# Substitutions in a nanobody against an N-acetyltransferase domain-containing protein

Target sequence: MRRDLAKDAPEAPWPQDIELCTYSVDLAPDVHHLMQLGYREGGGRVPALDAWQQQFETDPEYDPTLCFVARDAEGVVGVAQCWTSAYIKNLVVHPRMQGRGLGRAMLLNAFKVFQQRREGFVDLKVLEDNRRAQRLYESAGMYVVRRERVPD

Starting nanobody: QVQLQESGGGLVQAGGSLRLSCAVSGSISGIDVMDWYRQAPGKQRELVASLIIGGRTKYADSVKGRFTITRDNAKNTVYLQMNSLKPEDTAVYYCHAIKIVIVRRPTVYNYWGQGTQVTVSS

The predicted pose of the binder on its target:
Amino acid sequence: MRRDLAKDAPEAPWPQDIELCTYSVDLAPDVHHLMQLGYREGGGRVPALDAWQQQFETDPEYDPTLCFVARDAEGVVGVAQCWTSAYIKNLVVHPRMQGRGLGRAMLLNAFKVFQQRREGFVDLKVLEDNRRAQRLYESAGMYVVRRERVPD
Amino acid sequence: QVQLQESGGGLVQAGGSLRLSCAVSGSISGIDVMDWYRQAPGKQRELVASLIIGGRTKYADSVKGRFTITRDNAKNTVYLQMNSLKPEDTAVYYCHAIKIVIVRRPTVYNYWGQGTQVTVSS
């Protein structure tokens, strides 16, 4: 799915008491835990913390200033891992924050950052049967540009 | 706090070359985008070249292949190498920087230099 950045995006409607920051190595355990919660429903696996952190931080497109972390008083509740190619690799919202608009706010923030960085569009991949994620992305102004068969 | 100061403008014959410099006060490494804009008399300011954090560059179609934006982190300086200059390139050239700060909420800071005149005679 793609968001065109030629048009201004709506301002991000952050939930009350949410603070946004960028990723740092000190956040690795908390971000890893949130990734584990998000992947439990997707059927995927998240490597152990050390292996995950090495993969996360050594990717050629890694930029910690493009890894957005949302926190409340109880901890990390949202992560948007974006890549330097204007691609959203992972968007995970803590189950206790779902339905409160945090995912959409994090998307709109990423679109604004990439627009400011002179990108023409932002892309992501989503499985066709993931209707909840598709509705979220459509609500943020994304649309389908390509369908691909997922390897077994 | 970021301050930008351009230099290297002047008068040049068509087909000639100039290199503009933009000195950055503070750390250039904390800046998300460095741009060159230009404004000819009676026209709107237009984007000429961008250097995006991570090294990606973008150019206006009118200058592509003739102009090159680079940076020297040790000197806190951004350059615009302008080759094969045309009378249509005559303008005031502005250095511009974008800094995105995310502390509780995202804030976008824009910094402008004072500009340097480039005049290309036919």

The site on this N-acetyltransferase domain-containing protein has two parts. The nanobody's CDR1 and CDR2 meet a charged stretch where a helix runs into a loop, target R117, R118 and E119. Its CDR3 lies against helical target V113 and Q116 and reaches the strand spanning target E19 to T22. Numbering is sequential along each chain and follows no antibody scheme. All structures and binding effects here are model predictions, not experimental findings.

1. Grafting R104→Q onto the starting design greatly loosens its predicted grip. R104 in CDR3 forms a salt bridge with target E19, packs against it and pairs backbones with target L20. The mutant has no reliable pose. Glutamine could keep the backbone bond, so the lost charge or reach is the likelier cause.

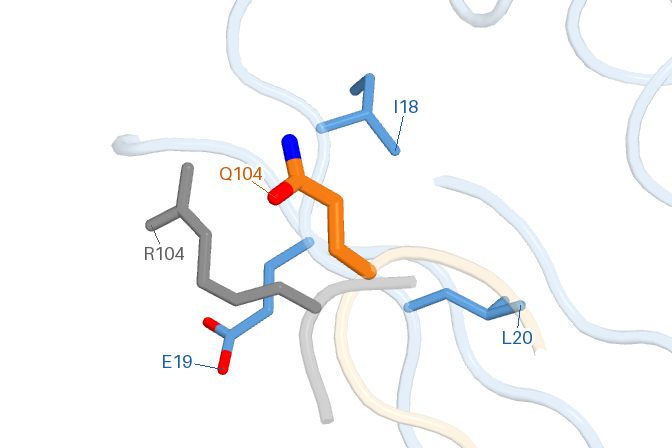
R104→Q beside target I18, E19 and L20, with the old side chain gray, the new one orange and target residues blue. Throughout, dashed lines are the polar contacts of just the one model drawn; the text follows the consensus of the predictions, so the two can differ.

2. Next is D32→F/V33→H. Predicted verdict: a large loss. In CDR1, D32 makes a salt bridge with target R117, and V33 rests against target R117 and R118. With two rings in their place, the binder cannot be placed confidently. Lost charge and added bulk are both plausible causes, and the pair does not separate them.

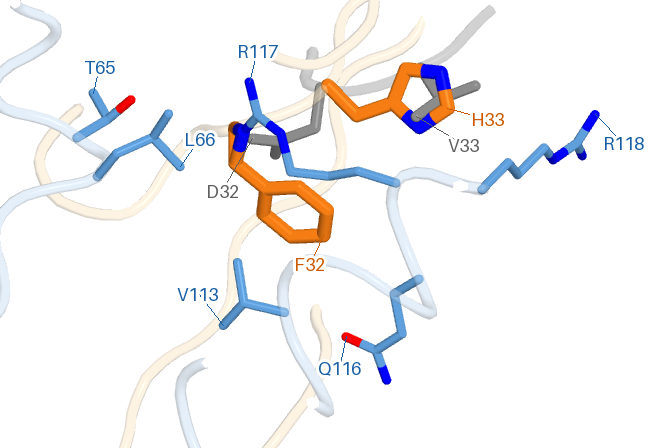
D32→F/V33→H near target T65, Q116, R117 and R118.

3. I100→T/R105→K is worth a look, because it severely impairs modelled binding. I100 covers target V113 and Q116, while R105 lies against target W14 and hydrogen-bonds to the backbone of target I18. Threonine offers less nonpolar surface, and lysine lacks arginine's flat guanidinium group. Either could explain why no dependable complex emerges.

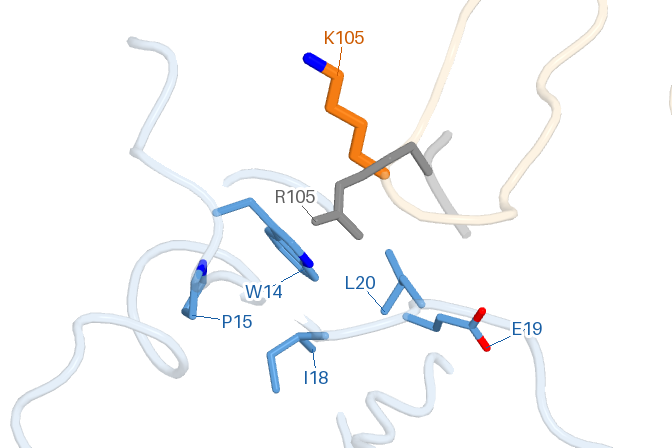
R105→K beside target W14 and I18.

4. Following I52→T, the binder is predicted to bind far more weakly. I52 in CDR2 packs against target R117 and R118, and the mutant's placement is uncertain. Arginine has a hydrocarbon stem beneath its charged tip, which isoleucine probably covers better than a small polar residue can.

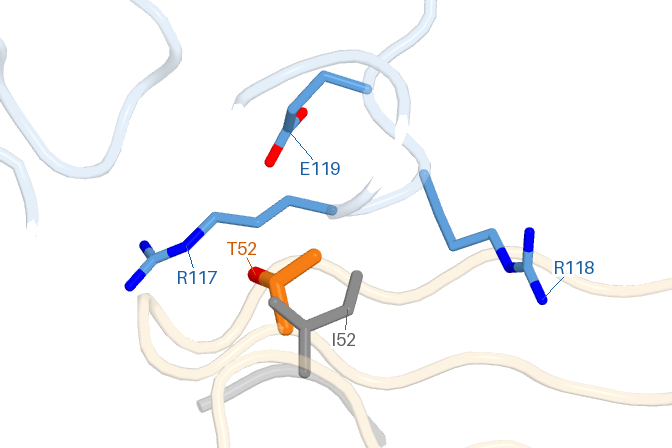
I52→T beside target R117, R118 and E119.

5. In computed binding, the R105→S mutant is badly impaired, and no clear pose remains. Serine is probably too short to reproduce the contacts with target W14 and the target I18 backbone. A need for arginine's shape would also fit the lysine in mutant 3.

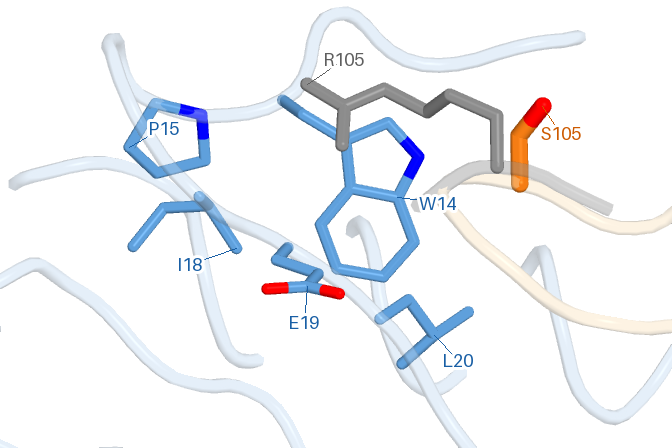
R105→S near target W14, P15 and I18.

6. Following S50→N, the target is expected to be bound far worse than by the running best. S50 in CDR2 only grazes target R118, and the mutant has no trustworthy pose, so the contacts do not explain the loss. There may be little room for a larger side chain.

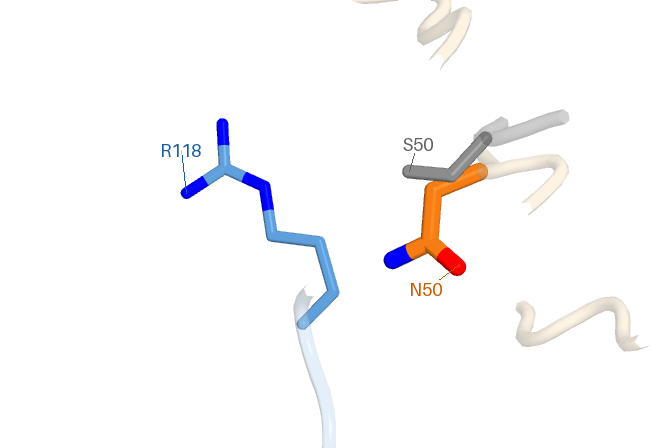
S50→N beside target R118.

7. Grafting I98→L onto the running best loosens its modelled grip. I98 in CDR3 just brushes target Q116 and R118, yet its isomer leaves the complex poorly defined. Branching may matter for the loop's shape, though the contacts give no clear reason.

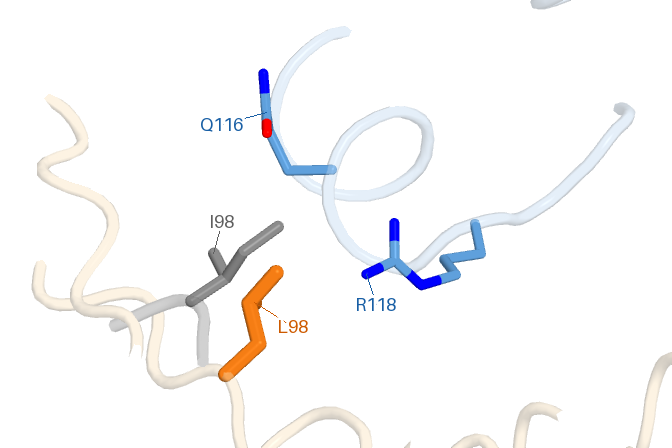
I98→L near target Q116 and R118.

8. Next is I53→R/K99→E. Predicted verdict: a gain. I53 in CDR2 packs against target R117. R53 forms a salt bridge with target D63, touches and hydrogen-bonds to target T65, and makes a backbone hydrogen bond with target R117, despite their like charges. Binder P106 loses its packing against target L20. Position 99 in CDR3 has no steady contact before or after, so R53 is the more visible explanation, but neither substitution is isolated. Both are carried forward.

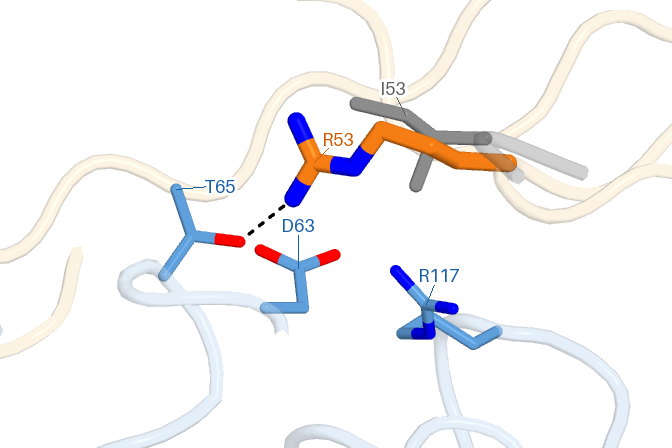
I53→R among target D63, T65 and R117.

9. R56→P is worth a look, because it sharply impairs predicted binding. R56 in CDR2 forms a salt bridge with target E119, which proline hardly reaches. Binder K58 also stops packing against target R118. The missing charge probably matters, and proline's rigid backbone may disturb its neighbours.

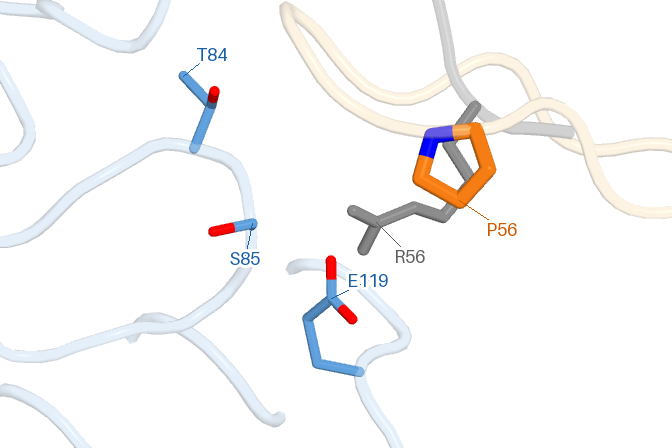
R56→P near target T84, S85 and E119.

10. Following R56→K, the binder is predicted to bind more strongly. Lysine keeps the salt bridge with target E119. Binder R53 gains packing against target R117, while binder I100 loses it against target Q116. Together with the proline result, this suggests that position 56 needs a positive charge, though lysine's advantage is not obvious from the contacts. K56 joins the running best.

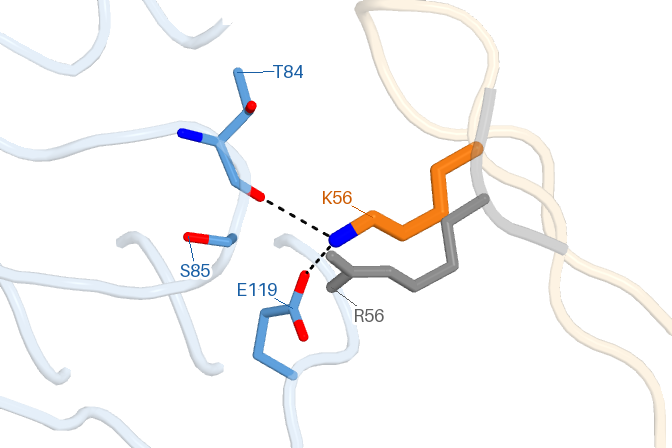
R56→K near target T84, S85 and E119.

11. In modelled binding, the R53→K/I98→F mutant is heavily impaired. R53 now lies against target R117, and I98 lightly touches target Q116 and R118. The mutant cannot be positioned reliably. Lysine may pack less well than arginine, or phenylalanine may crowd the base of CDR3.

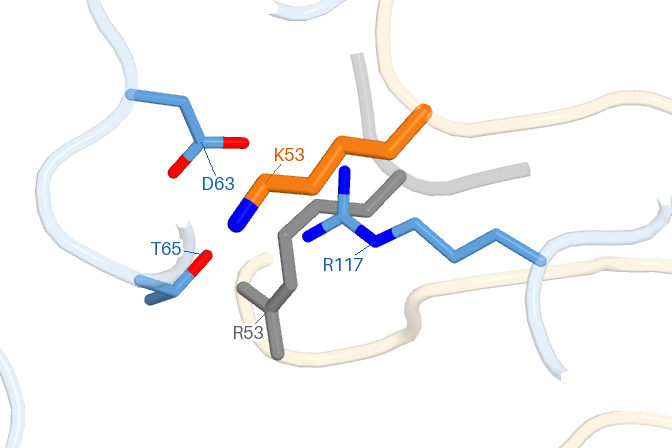
R53→K among target D63, T65 and R117.

12. Following I52→T, now on the updated running best, the target is expected to be bound far worse. As in mutant 4, replacing the isoleucine against target R117 and R118 leaves no convincing pose. The substitutions kept since then apparently cannot compensate.

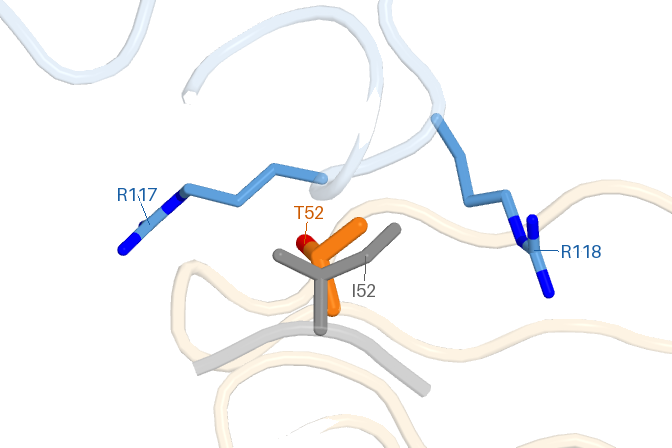
I52→T beside target R117 and R118.

13. Grafting R53→S/R105→Y onto the running best greatly loosens its computed grip. One arginine leaves target R117, the other leaves target W14 and I18, and the pose becomes uncertain. Tyrosine could in principle stack on tryptophan, but its effect cannot be separated from that of shortening position 53.

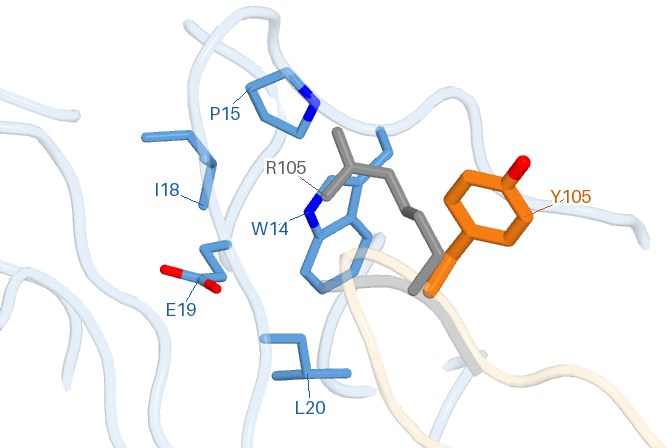
R105→Y beside target W14 and I18.

14. Next is D35→Q/I52→Y. Predicted verdict: a large loss. D35 in CDR1 forms a salt bridge with target R118, which I52 also packs against. No reliable complex remains. Neutralizing the arginine's partner or putting a bulky ring beside it could each be responsible.

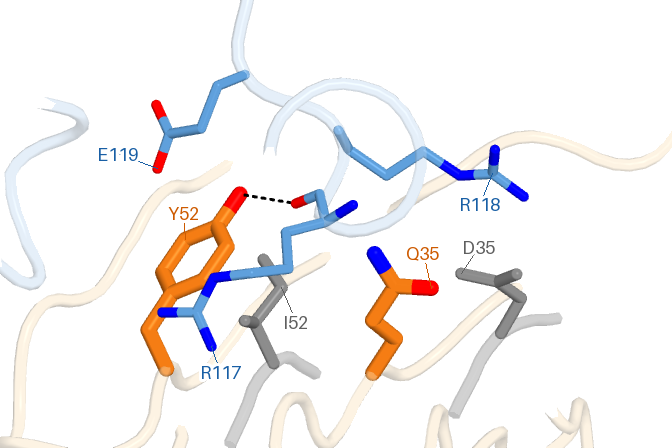
D35→Q/I52→Y around target R117, R118 and E119.

15. I100→W is worth a look, because it severely impairs predicted binding. I100 sits against target V113 on the helix, and the mutant finds no well-defined pose. Tryptophan is also hydrophobic, so its size or shape is the likely problem.

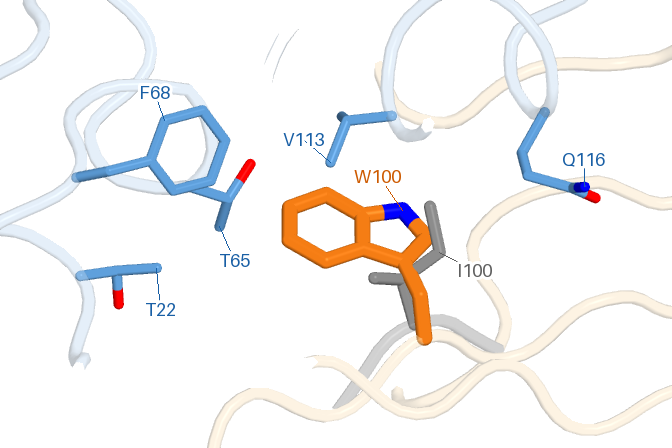
I100→W near target F68, V113 and Q116.

16. Following I52→D, the binder is computed to bind far more weakly. Packing against target R117 and R118 gives way to a negative charge near target E119. Binder V33 loses its packing with target R118, and binder R53 with target R117, although binder I100 regains target Q116. Repulsion probably adds to the loss of nonpolar surface already suggested by threonine.

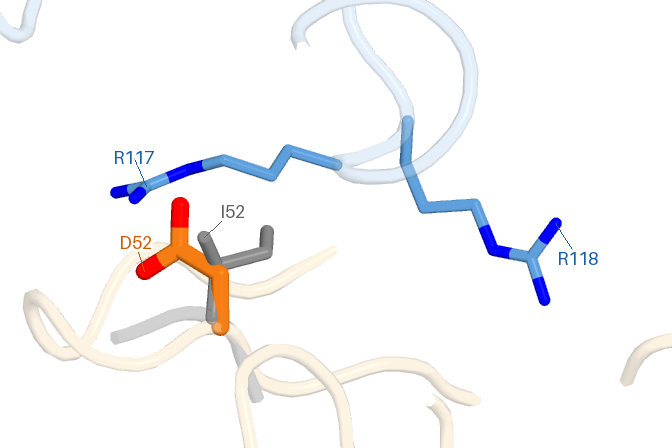
I52→D beside target R117 and R118.

17. In predicted binding, the P106→T mutant is improved. P106 in CDR3, which in the running best again touches target L20, becomes a threonine that hydrogen-bonds to target N109 on the helix. Binder I100 also recovers its packing against target Q116. The hydroxyl suits the asparagine's amide, and a freer backbone may help the loop settle. T106 is carried forward.

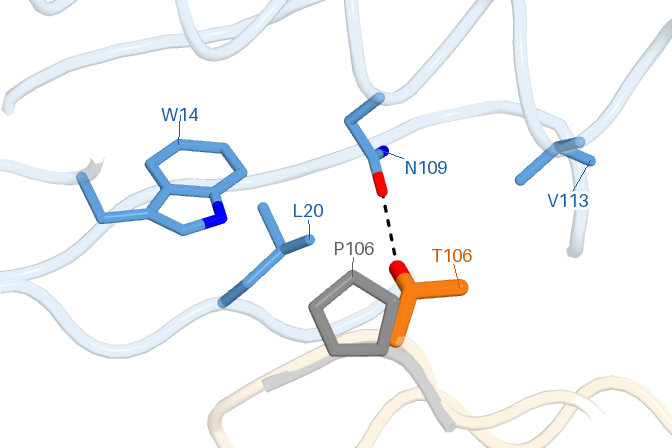
P106→T near target L20, N109 and V113.

18. Following I98→V, the target is expected to be bound about as well as by the running best. Valine skims target Q116 and R118 as isoleucine does, though framework Y37 loses its hydrogen bond to target R118. Valine shares the β-branching that leucine and phenylalanine lack, which may explain the tolerance. I98 stays.

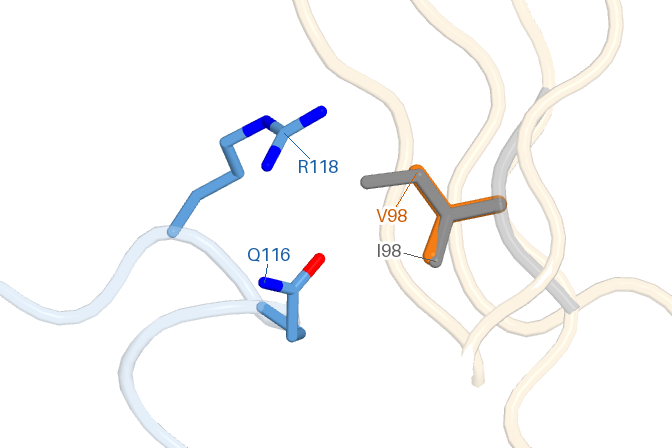
I98→V near target Q116 and R118.

The best design overall is mutant 17, carrying I53→R/R56→K/K99→E/P106→T. It is predicted to bind far better than the starting nanobody, and its interface is modelled with confidence.

Final sequence: QVQLQESGGGLVQAGGSLRLSCAVSGSISGIDVMDWYRQAPGKQRELVASLIRGGKTKYADSVKGRFTITRDNAKNTVYLQMNSLKPEDTAVYYCHAIEIVIVRRTTVYNYWGQGTQVTVSS

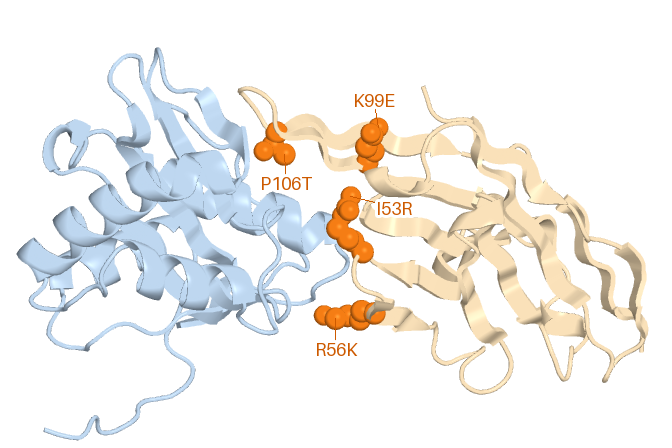
The final complex, with the target pale blue, the binder pale orange and the side chains that differ from the start as orange spheres.

Around target R117, R118 and E119, the predictions favor complementary charges combined with aliphatic packing. Binder D35, Y37 and K58 hold target R118, I52 covers both target arginines, and K56 and K58 pair with target E119. Arginine at binder position 53 is favored together with glutamate at 99.

Along the target's strand and helix, they favor a CDR3 with medium-sized hydrophobic residues and long arginines. Binder I100 and V108 cover the helix, and I102 covers target L20, C21, T22 and F68, although positions 102 and 108 are never varied. Binder R104 lies against target E19, R105 against target W14, and T106 offers a hydrogen bond to target N109.

On the binder, the predictions argue against polar or acidic residues at 52, proline at 56, a large ring at 100, enlarging S50, giving up β-branching at 98, and replacing R104 or R105.